Researcher: The target is the archaeal transcription factor Pcc1: MNSDAEIRIDTPNAGIICKSIGVEGKRSIPRTEVNIDCSDDNLTIRISASDINALRAAINSYMRWINLVMELLEMV

The starting nanobody, numbered sequentially along its chain, is: QVQLQESGGGLVQAGESLRLSCAASGGISRFKAMGWFRQAPGKEREFVASITWNGIEFYAMDFVKGRFTISRDNSKNTLYLQMNSLKPEDTAVYYCAAKYESPTGITEDEYDYWGQGTQVTVSS

Computed backbone of the complex, before any changes:
Amino acid sequence: MNSDAEIRIDTPNAGIICKSIGVEGKRSIPRTEVNIDCSDDNLTIRISASDINALRAAINSYMRWINLVMELLEMV
Amino acid sequence: QVQLQESGGGLVQAGESLRLSCAASGGISRFKAMGWFRQAPGKEREFVASITWNGIEFYAMDFVKGRFTISRDNSKNTLYLQMNSLKPEDTAVYYCAAKYESPTGITEDEYDYWGQGTQVTVSS
Repeated sequence: MNSDAEIRIDTPNAGIICKSIGVEGKRSIPRTEVNIDCSDDNLTIRISASDINALRAAINSYMRWINLVMELLEMV
Repeated sequence: QVQLQESGGGLVQAGESLRLSCAASGGISRFKAMGWFRQAPGKEREFVASITWNGIEFYAMDFVKGRFTISRDNSKNTLYLQMNSLKPEDTAVYYCAAKYESPTGITEDEYDYWGQGTQVTVSS
């Protein structure tokens, strides 16, 4: 049984965010598959996990990282 | 006192679109996240979509499959759910939810405030 979610961000900073989280996304996370699509103004992360707990953990990890990057960009 | 009121539900034919609205007394700008859940008869309430205060959107992929779009308009204190290409399986009561604290989540336990729900019925 798979649990799937999509995270979508429309921002002119999509490229910067994608580069930052792309390093994290190269790591194999057990029981999850992650696909990151980036364009000029949009970033989409699709996460497929074997169960809802793994899905929630992966989403929380990406959300922490994304929010940190966005906060730093607003400071600069 | 925060009150959430959904509107925009109704009876539609398969393939048609609906736009749900959720008005928040006291405004929506202070919520860290708002979202939509739905509950079909005999089933548990399930996550549909949510959006954070800084514009990050989340969607359940299984049944949404790109057909729904969440948005918010702080000037109108309103959360929206645009539902396209509706199917009979989308028939449910749709609930608006909001939370003040912590990053957005995909489970109903994380939300502090709830609306009364609006019925969406999709006939084939």

Modeller: Every structure and binding outcome here is a computed prediction, and none is measured.

Researcher: The first design combines E57Q in CDR2 with T104S in CDR3. Binder E57 makes a backbone hydrogen bond with target R8 but sits near the like-charged D10, while T104 grazes target N60. Should I expect these mutations to leave binding intact, or change it?

Modeller: Change it for the better, by prediction, so this becomes the template, the best design so far, on which new mutations are made. Q57 keeps the backbone bond, lies against target R8 and hydrogen-bonds to D10. S104 lightly contacts target R56, I59 and N60. Relieving charge repulsion may help, but neither mutation can be credited alone.

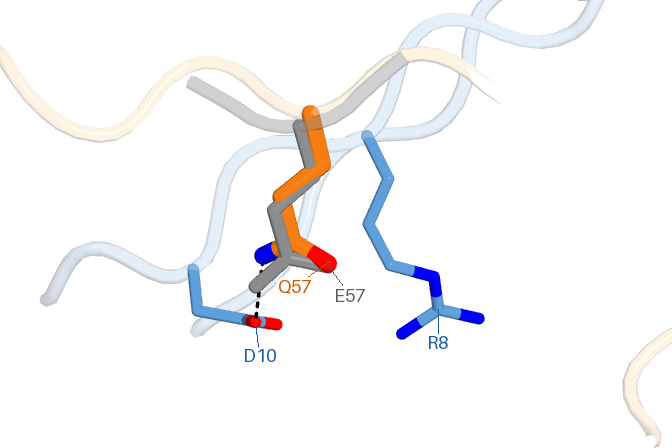
E57Q is shown with the old side chain in gray, the new one in orange, and target R8 and D10 in blue. Only one of the repeated predictions is pictured each time, with dashes for its possible hydrogen bonds; some don't hold up in repeat predictions, and the text doesn't count them.

Researcher: Q57R replaces that glutamine, and I106V shortens a CDR3 residue resting on target L55, R56 and I59. Is this an improvement or a regression over the template?

Modeller: A large predicted regression. The pose shifts, R57 only skims target R8, I9 and D10, and V106 meets target I59 and M63. The backbone bond at 57 disappears, as does binder N54's hydrogen bond to target N67. Arginine may be repelled by R8, and valine may fill its site less well.

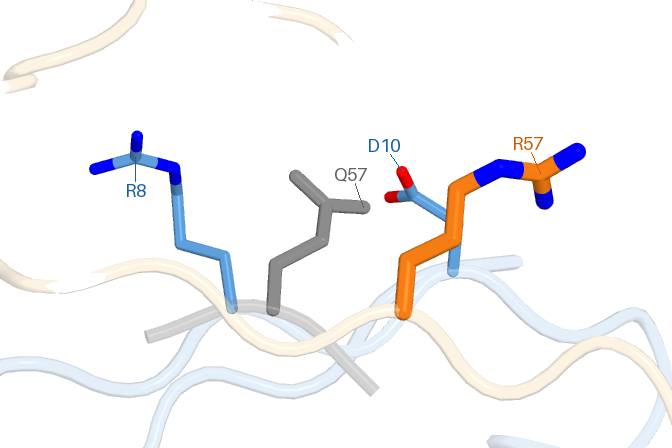
Q57R is shown beside target R8 and D10.

Researcher: Say we engineer in Y59H and S104H. Y59, in CDR2, pairs its backbone with target E6 and leans on R8, while S104 has only its light contacts. Gain, loss, or no real change?

Modeller: A predicted loss. H59 keeps the backbone bond but gives up the R8 packing. H104 hydrogen-bonds to target N60 and presses on N60 and M63. Losing tyrosine's broad ring against arginine may outweigh those additions, or histidine may be too bulky at 104.

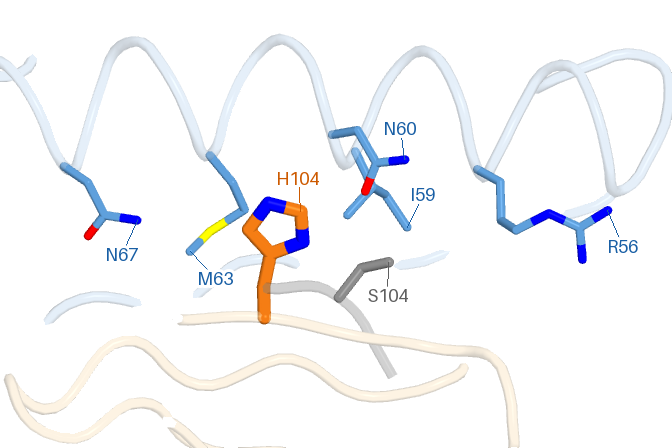
S104H is shown among target R56, I59, N60, M63 and N67.

Researcher: Binder I56, in CDR2, rests on target I9, and I106 on target L55, R56 and I59. How do I56N and I106L change affinity?

Modeller: They are predicted to lower it sharply. No reliable binding arrangement emerges, so there are no new contacts to read. A polar amide plausibly suits the hydrophobic surface at I9 poorly, though leucine's different branching could also matter.

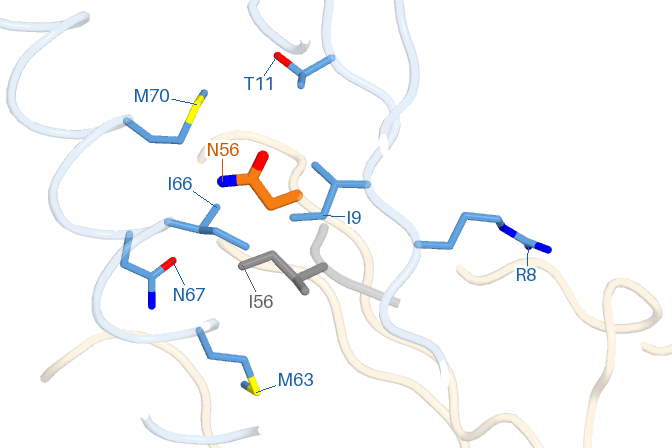
I56N is shown with target residues including I9, M63, I66 and M70.

Researcher: Should I expect I56N with I106Y, replacing the same two isoleucines, to leave binding intact?

Modeller: No, expect a change much for the worse, again without a dependable pose. The shared I56N is a suspect, but both designs also alter 106, so the cause stays open.

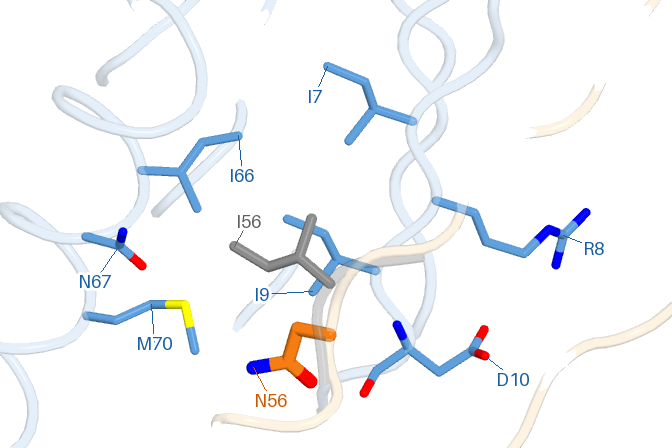
I56N, laid onto the earlier design's pose, is shown near target I7, I9, I66 and M70.

Researcher: Binder F58, in CDR2, sits against target I7 and I59. Is F58I an improvement or a regression?

Modeller: A predicted improvement, and it joins the template. I58 contacts target I59 and M63. Elsewhere, binder I56 gains packing on target M70 and binder E110 on target R56, while binder M61 and T107 lose theirs on target R46 and R56, respectively. A smaller hydrophobic side chain may let the surfaces settle together better.

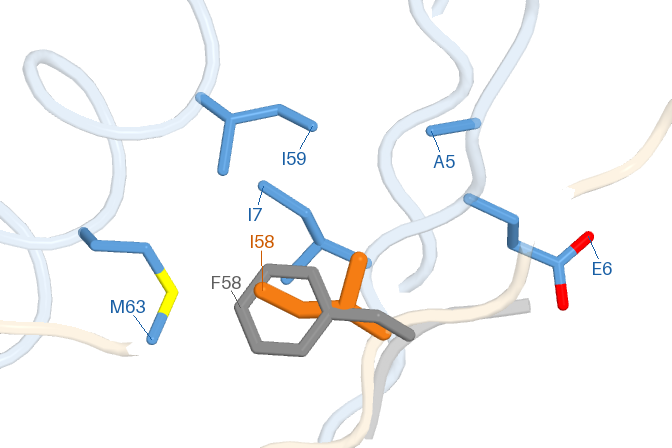
F58I is shown with target A5, E6, I7, I59 and M63.

Researcher: Say we put I58L at that contact with target I59 and M63. Gain, loss, or no real change?

Modeller: No real change is predicted, so the template keeps I58. L58 holds target I59 but not M63, and binder D109 and E110 lose their salt bridges to target R56. Either aliphatic shape seems adequate, and those bridges appear dispensable here.

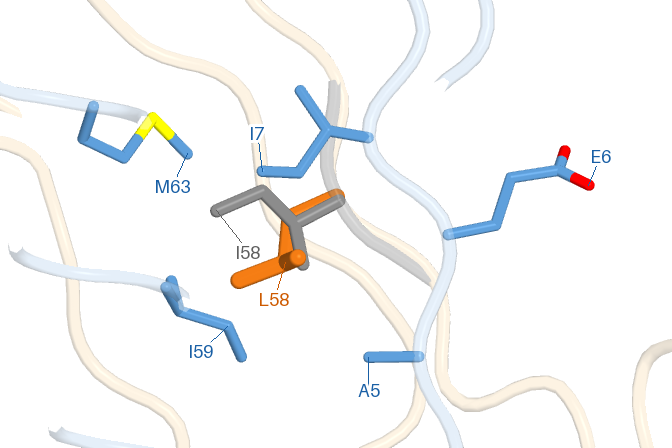
I58L is shown with target residues including I7, I59 and M63.

Researcher: N54, in CDR2, hydrogen-bonds to target N67 and touches M70. I106 now covers target I52, L55, R56 and I59. How do N54D and I106Q change affinity?

Modeller: They probably lower it, according to the prediction. D54 keeps M70 but loses the hydrogen bond, Q106 retains only I59, and both salt bridges to target R56 go. Glutamine likely suits this largely hydrophobic patch poorly, and aspartate lacks asparagine's side-chain hydrogen-bond donor.

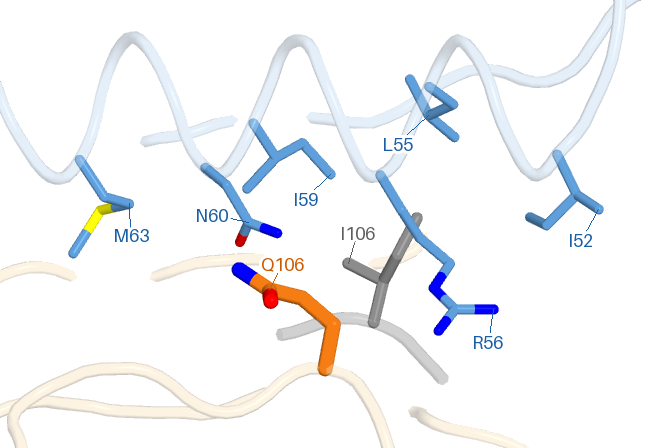
I106Q is shown with target residues including I52, L55, R56 and I59.

Researcher: N54T replaces the same asparagine, and Q57E replaces the glutamine contacting target R8 and D10. Should I expect binding to stay intact, or change?

Modeller: Expect it to stay intact, and the template stands. T54 only brushes target N67 and M70, while E57 keeps its backbone bond and again faces D10's negative charge. Neither lost side-chain hydrogen bond looks essential, which weakens charge relief as the explanation for the first design.

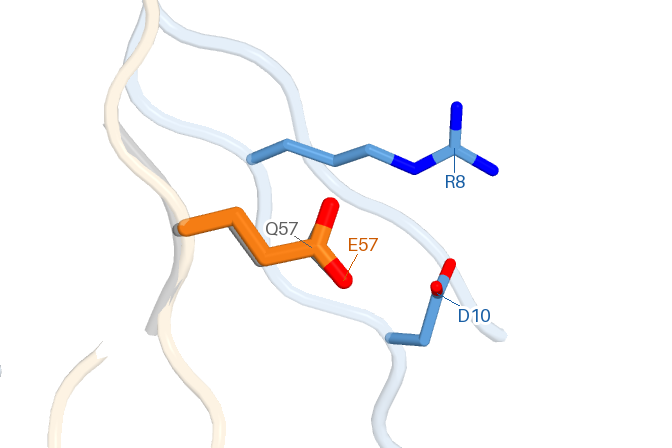
Q57E is shown beside target R8 and D10.

Researcher: In CDR3, P103 lies against target M63 and R64, and T107 hydrogen-bonds to target R56. Is P103G with T107V an improvement or a regression?

Modeller: A computed improvement, and both enter the template. G103 makes little contact, V107 rests on target I52 and R56, and binder S104 gains packing on target I59 and a backbone hydrogen bond to N60. Binder I56 leaves target M70, and binder D109 loses its salt bridge. Removing proline may let the loop settle while valine extends the hydrophobic contact, but their contributions can't be separated.

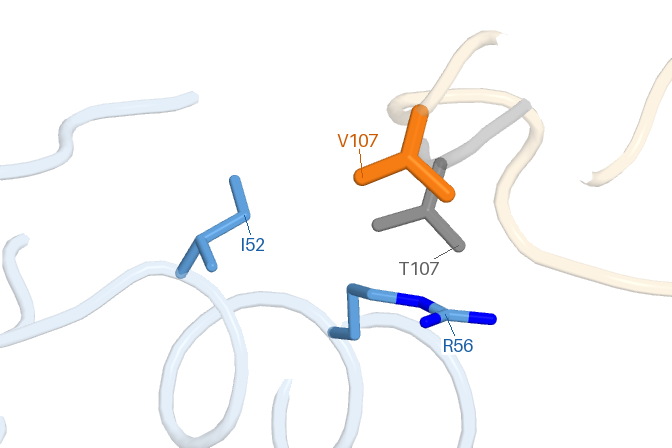
T107V is shown beside target I52 and R56.

Researcher: Say we engineer in N54T alone, where asparagine still bonds to target N67. Gain, loss, or no real change?

Modeller: No real change in predicted binding, so N54 stays. T54 bonds to and lies against N67. Binder T52 gains contact with target M63, while I56 loses target I9. Another small polar residue apparently serves equally well.

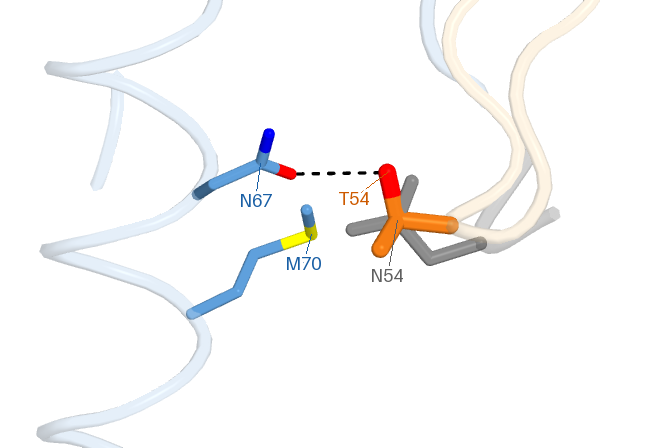
N54T is shown beside target N67 and M70.

Researcher: I56 now contacts target I9 and I66, and Q57 still engages target R8 and D10. How do I56Y and Q57D change affinity?

Modeller: Predicted affinity falls steeply, and the binder has no trustworthy placement. Tyrosine might crowd the hydrophobic site, and aspartate might be repelled by D10, but there are no contacts to confirm either idea.

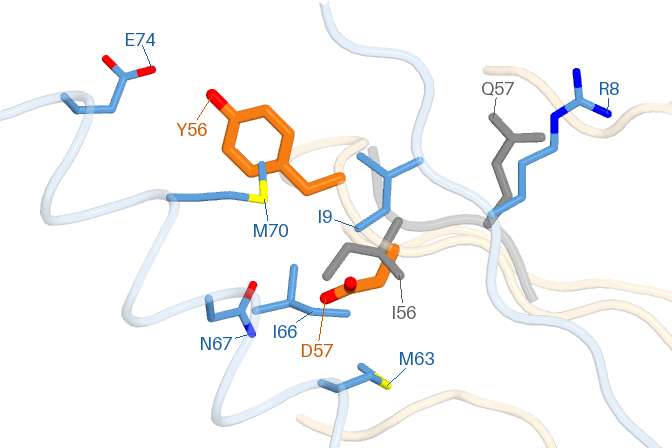
I56Y and Q57D, laid onto the earlier design's pose, are shown near target R8, I9, I66 and M70.

Researcher: Q57E alters that same glutamine, and Y100L changes a CDR3 residue with no lasting target contact. Should I expect the pair to leave binding intact?

Modeller: Yes, intact as modelled, and neither is kept. E57 retains its backbone bond and packing with target R8 despite nearby D10. L100 also makes no stable contact, and binder S104 adds packing on target R56. The R8 contacts seem to matter more than the bond to D10.

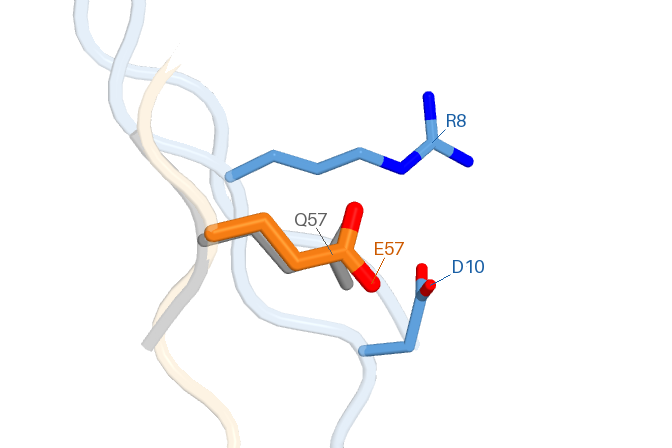
Q57E is shown with target R8 and D10.

Researcher: Take I56W, at the contact with target I9 and I66, and Y59I, at the contact with target E6 and R8. Improvement or regression?

Modeller: A predicted regression. W56 spreads over target I9, M63, I66, N67 and M70, while the new isoleucine keeps only the backbone bond to E6. Binder N54 and Q57 lose their side-chain hydrogen bonds, and V107 leaves target I52. Tryptophan may displace its neighbours, and, as with Y59H, losing the R8 packing may hurt.

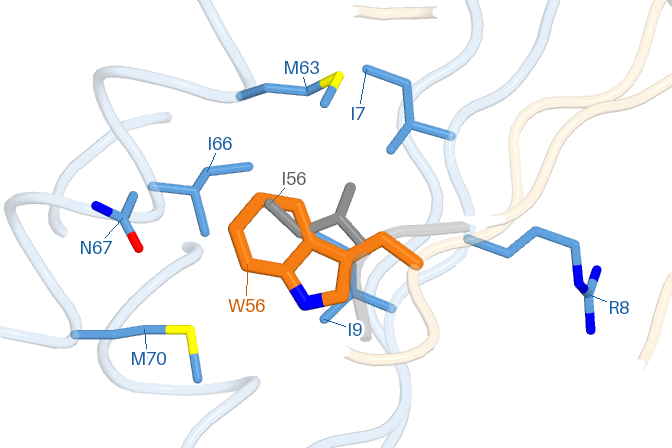
I56W is shown with target residues including I9, M63, I66, N67 and M70.

Researcher: Say we engineer in Q57F and E110Y. Q57 contacts target R8 and D10, and E110, in CDR3, lies against target R56 in a salt bridge. Gain, loss, or no real change?

Modeller: A large predicted loss. F57 keeps the R8 contacts but cannot bond to D10, and Y110 has no persistent contact. Binder Y59 comes off target R8, and S104 loses its hold on target I59 and N60. Since other designs tolerate losing the D10 bond or the salt bridge, this wider loosening is the likelier cause.

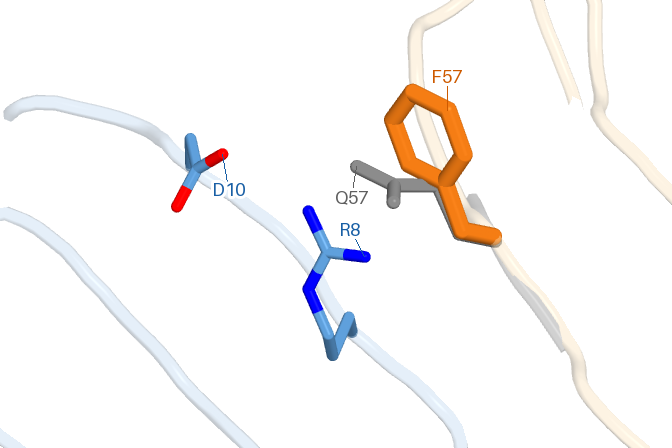
Q57F is shown beside target R8 and D10.

Researcher: G103 grazes target N60 and M63, and V107 rests on target I52 and R56. How do G103T and V107I change affinity?

Modeller: They probably leave it unchanged, by prediction, and the template stays. T103 makes the same faint contacts, and I107 keeps R56 but loses I52. The earlier gain therefore seems to require neither glycine itself nor that I52 contact.

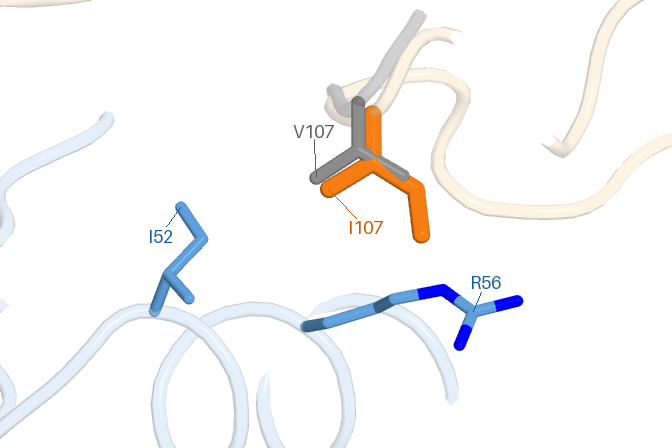
V107I is shown beside target I52 and R56.

Researcher: W53, in CDR2, has no stable contact with the target. Should I expect W53R to leave binding intact, or change it?

Modeller: Expect it intact, with the template unchanged. R53 doesn't engage the target either, which likely explains the tolerance, although binder S104 gains packing on target R56.

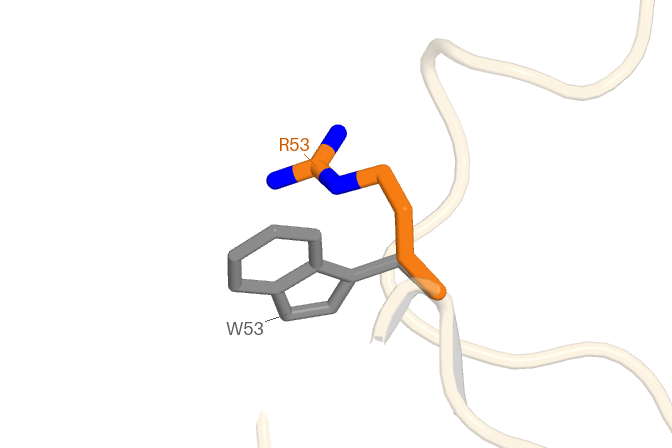
W53R is shown with no target residue close enough to draw.

Researcher: Which design is best overall?

Modeller: The template carrying E57Q, F58I, P103G, T104S and T107V. Its interface is confidently modelled, and it is predicted to bind far better than the start: QVQLQESGGGLVQAGESLRLSCAASGGISRFKAMGWFRQAPGKEREFVASITWNGIQIYAMDFVKGRFTISRDNSKNTLYLQMNSLKPEDTAVYYCAAKYESGSGIVEDEYDYWGQGTQVTVSS

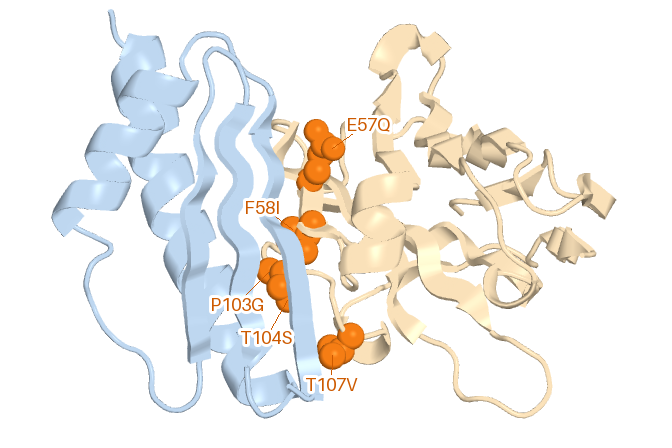
The final complex is shown with the target in pale blue, the binder in pale orange, and side chains that differ from the start as orange spheres.

Researcher: What does this target want from a binder?

Modeller: The predictions favor a CDR2 that pairs its backbone at 57 and 59 with target strand residues R8 and E6. Glutamine or glutamate suits 57, and tyrosine at 59 covers R8. Alongside, they favor aliphatic side chains: isoleucine at 56 against target I9 and I66, and isoleucine or leucine over phenylalanine at 58 against target I59. Position 54 accepts asparagine or threonine.

In CDR3, they favor I106 on the target's helical patch of I52, L55, R56 and I59, with valine or isoleucine at 107, glycine or threonine at 103, and serine at 104. Binder E110 meets target R56, though its salt bridge isn't always needed.

They disfavor designs with polar or aromatic residues at 56, with arginine, aspartate or phenylalanine at 57, or with Y59 or I106 replaced. Each of those warnings comes from paired mutations, so individual blame remains uncertain.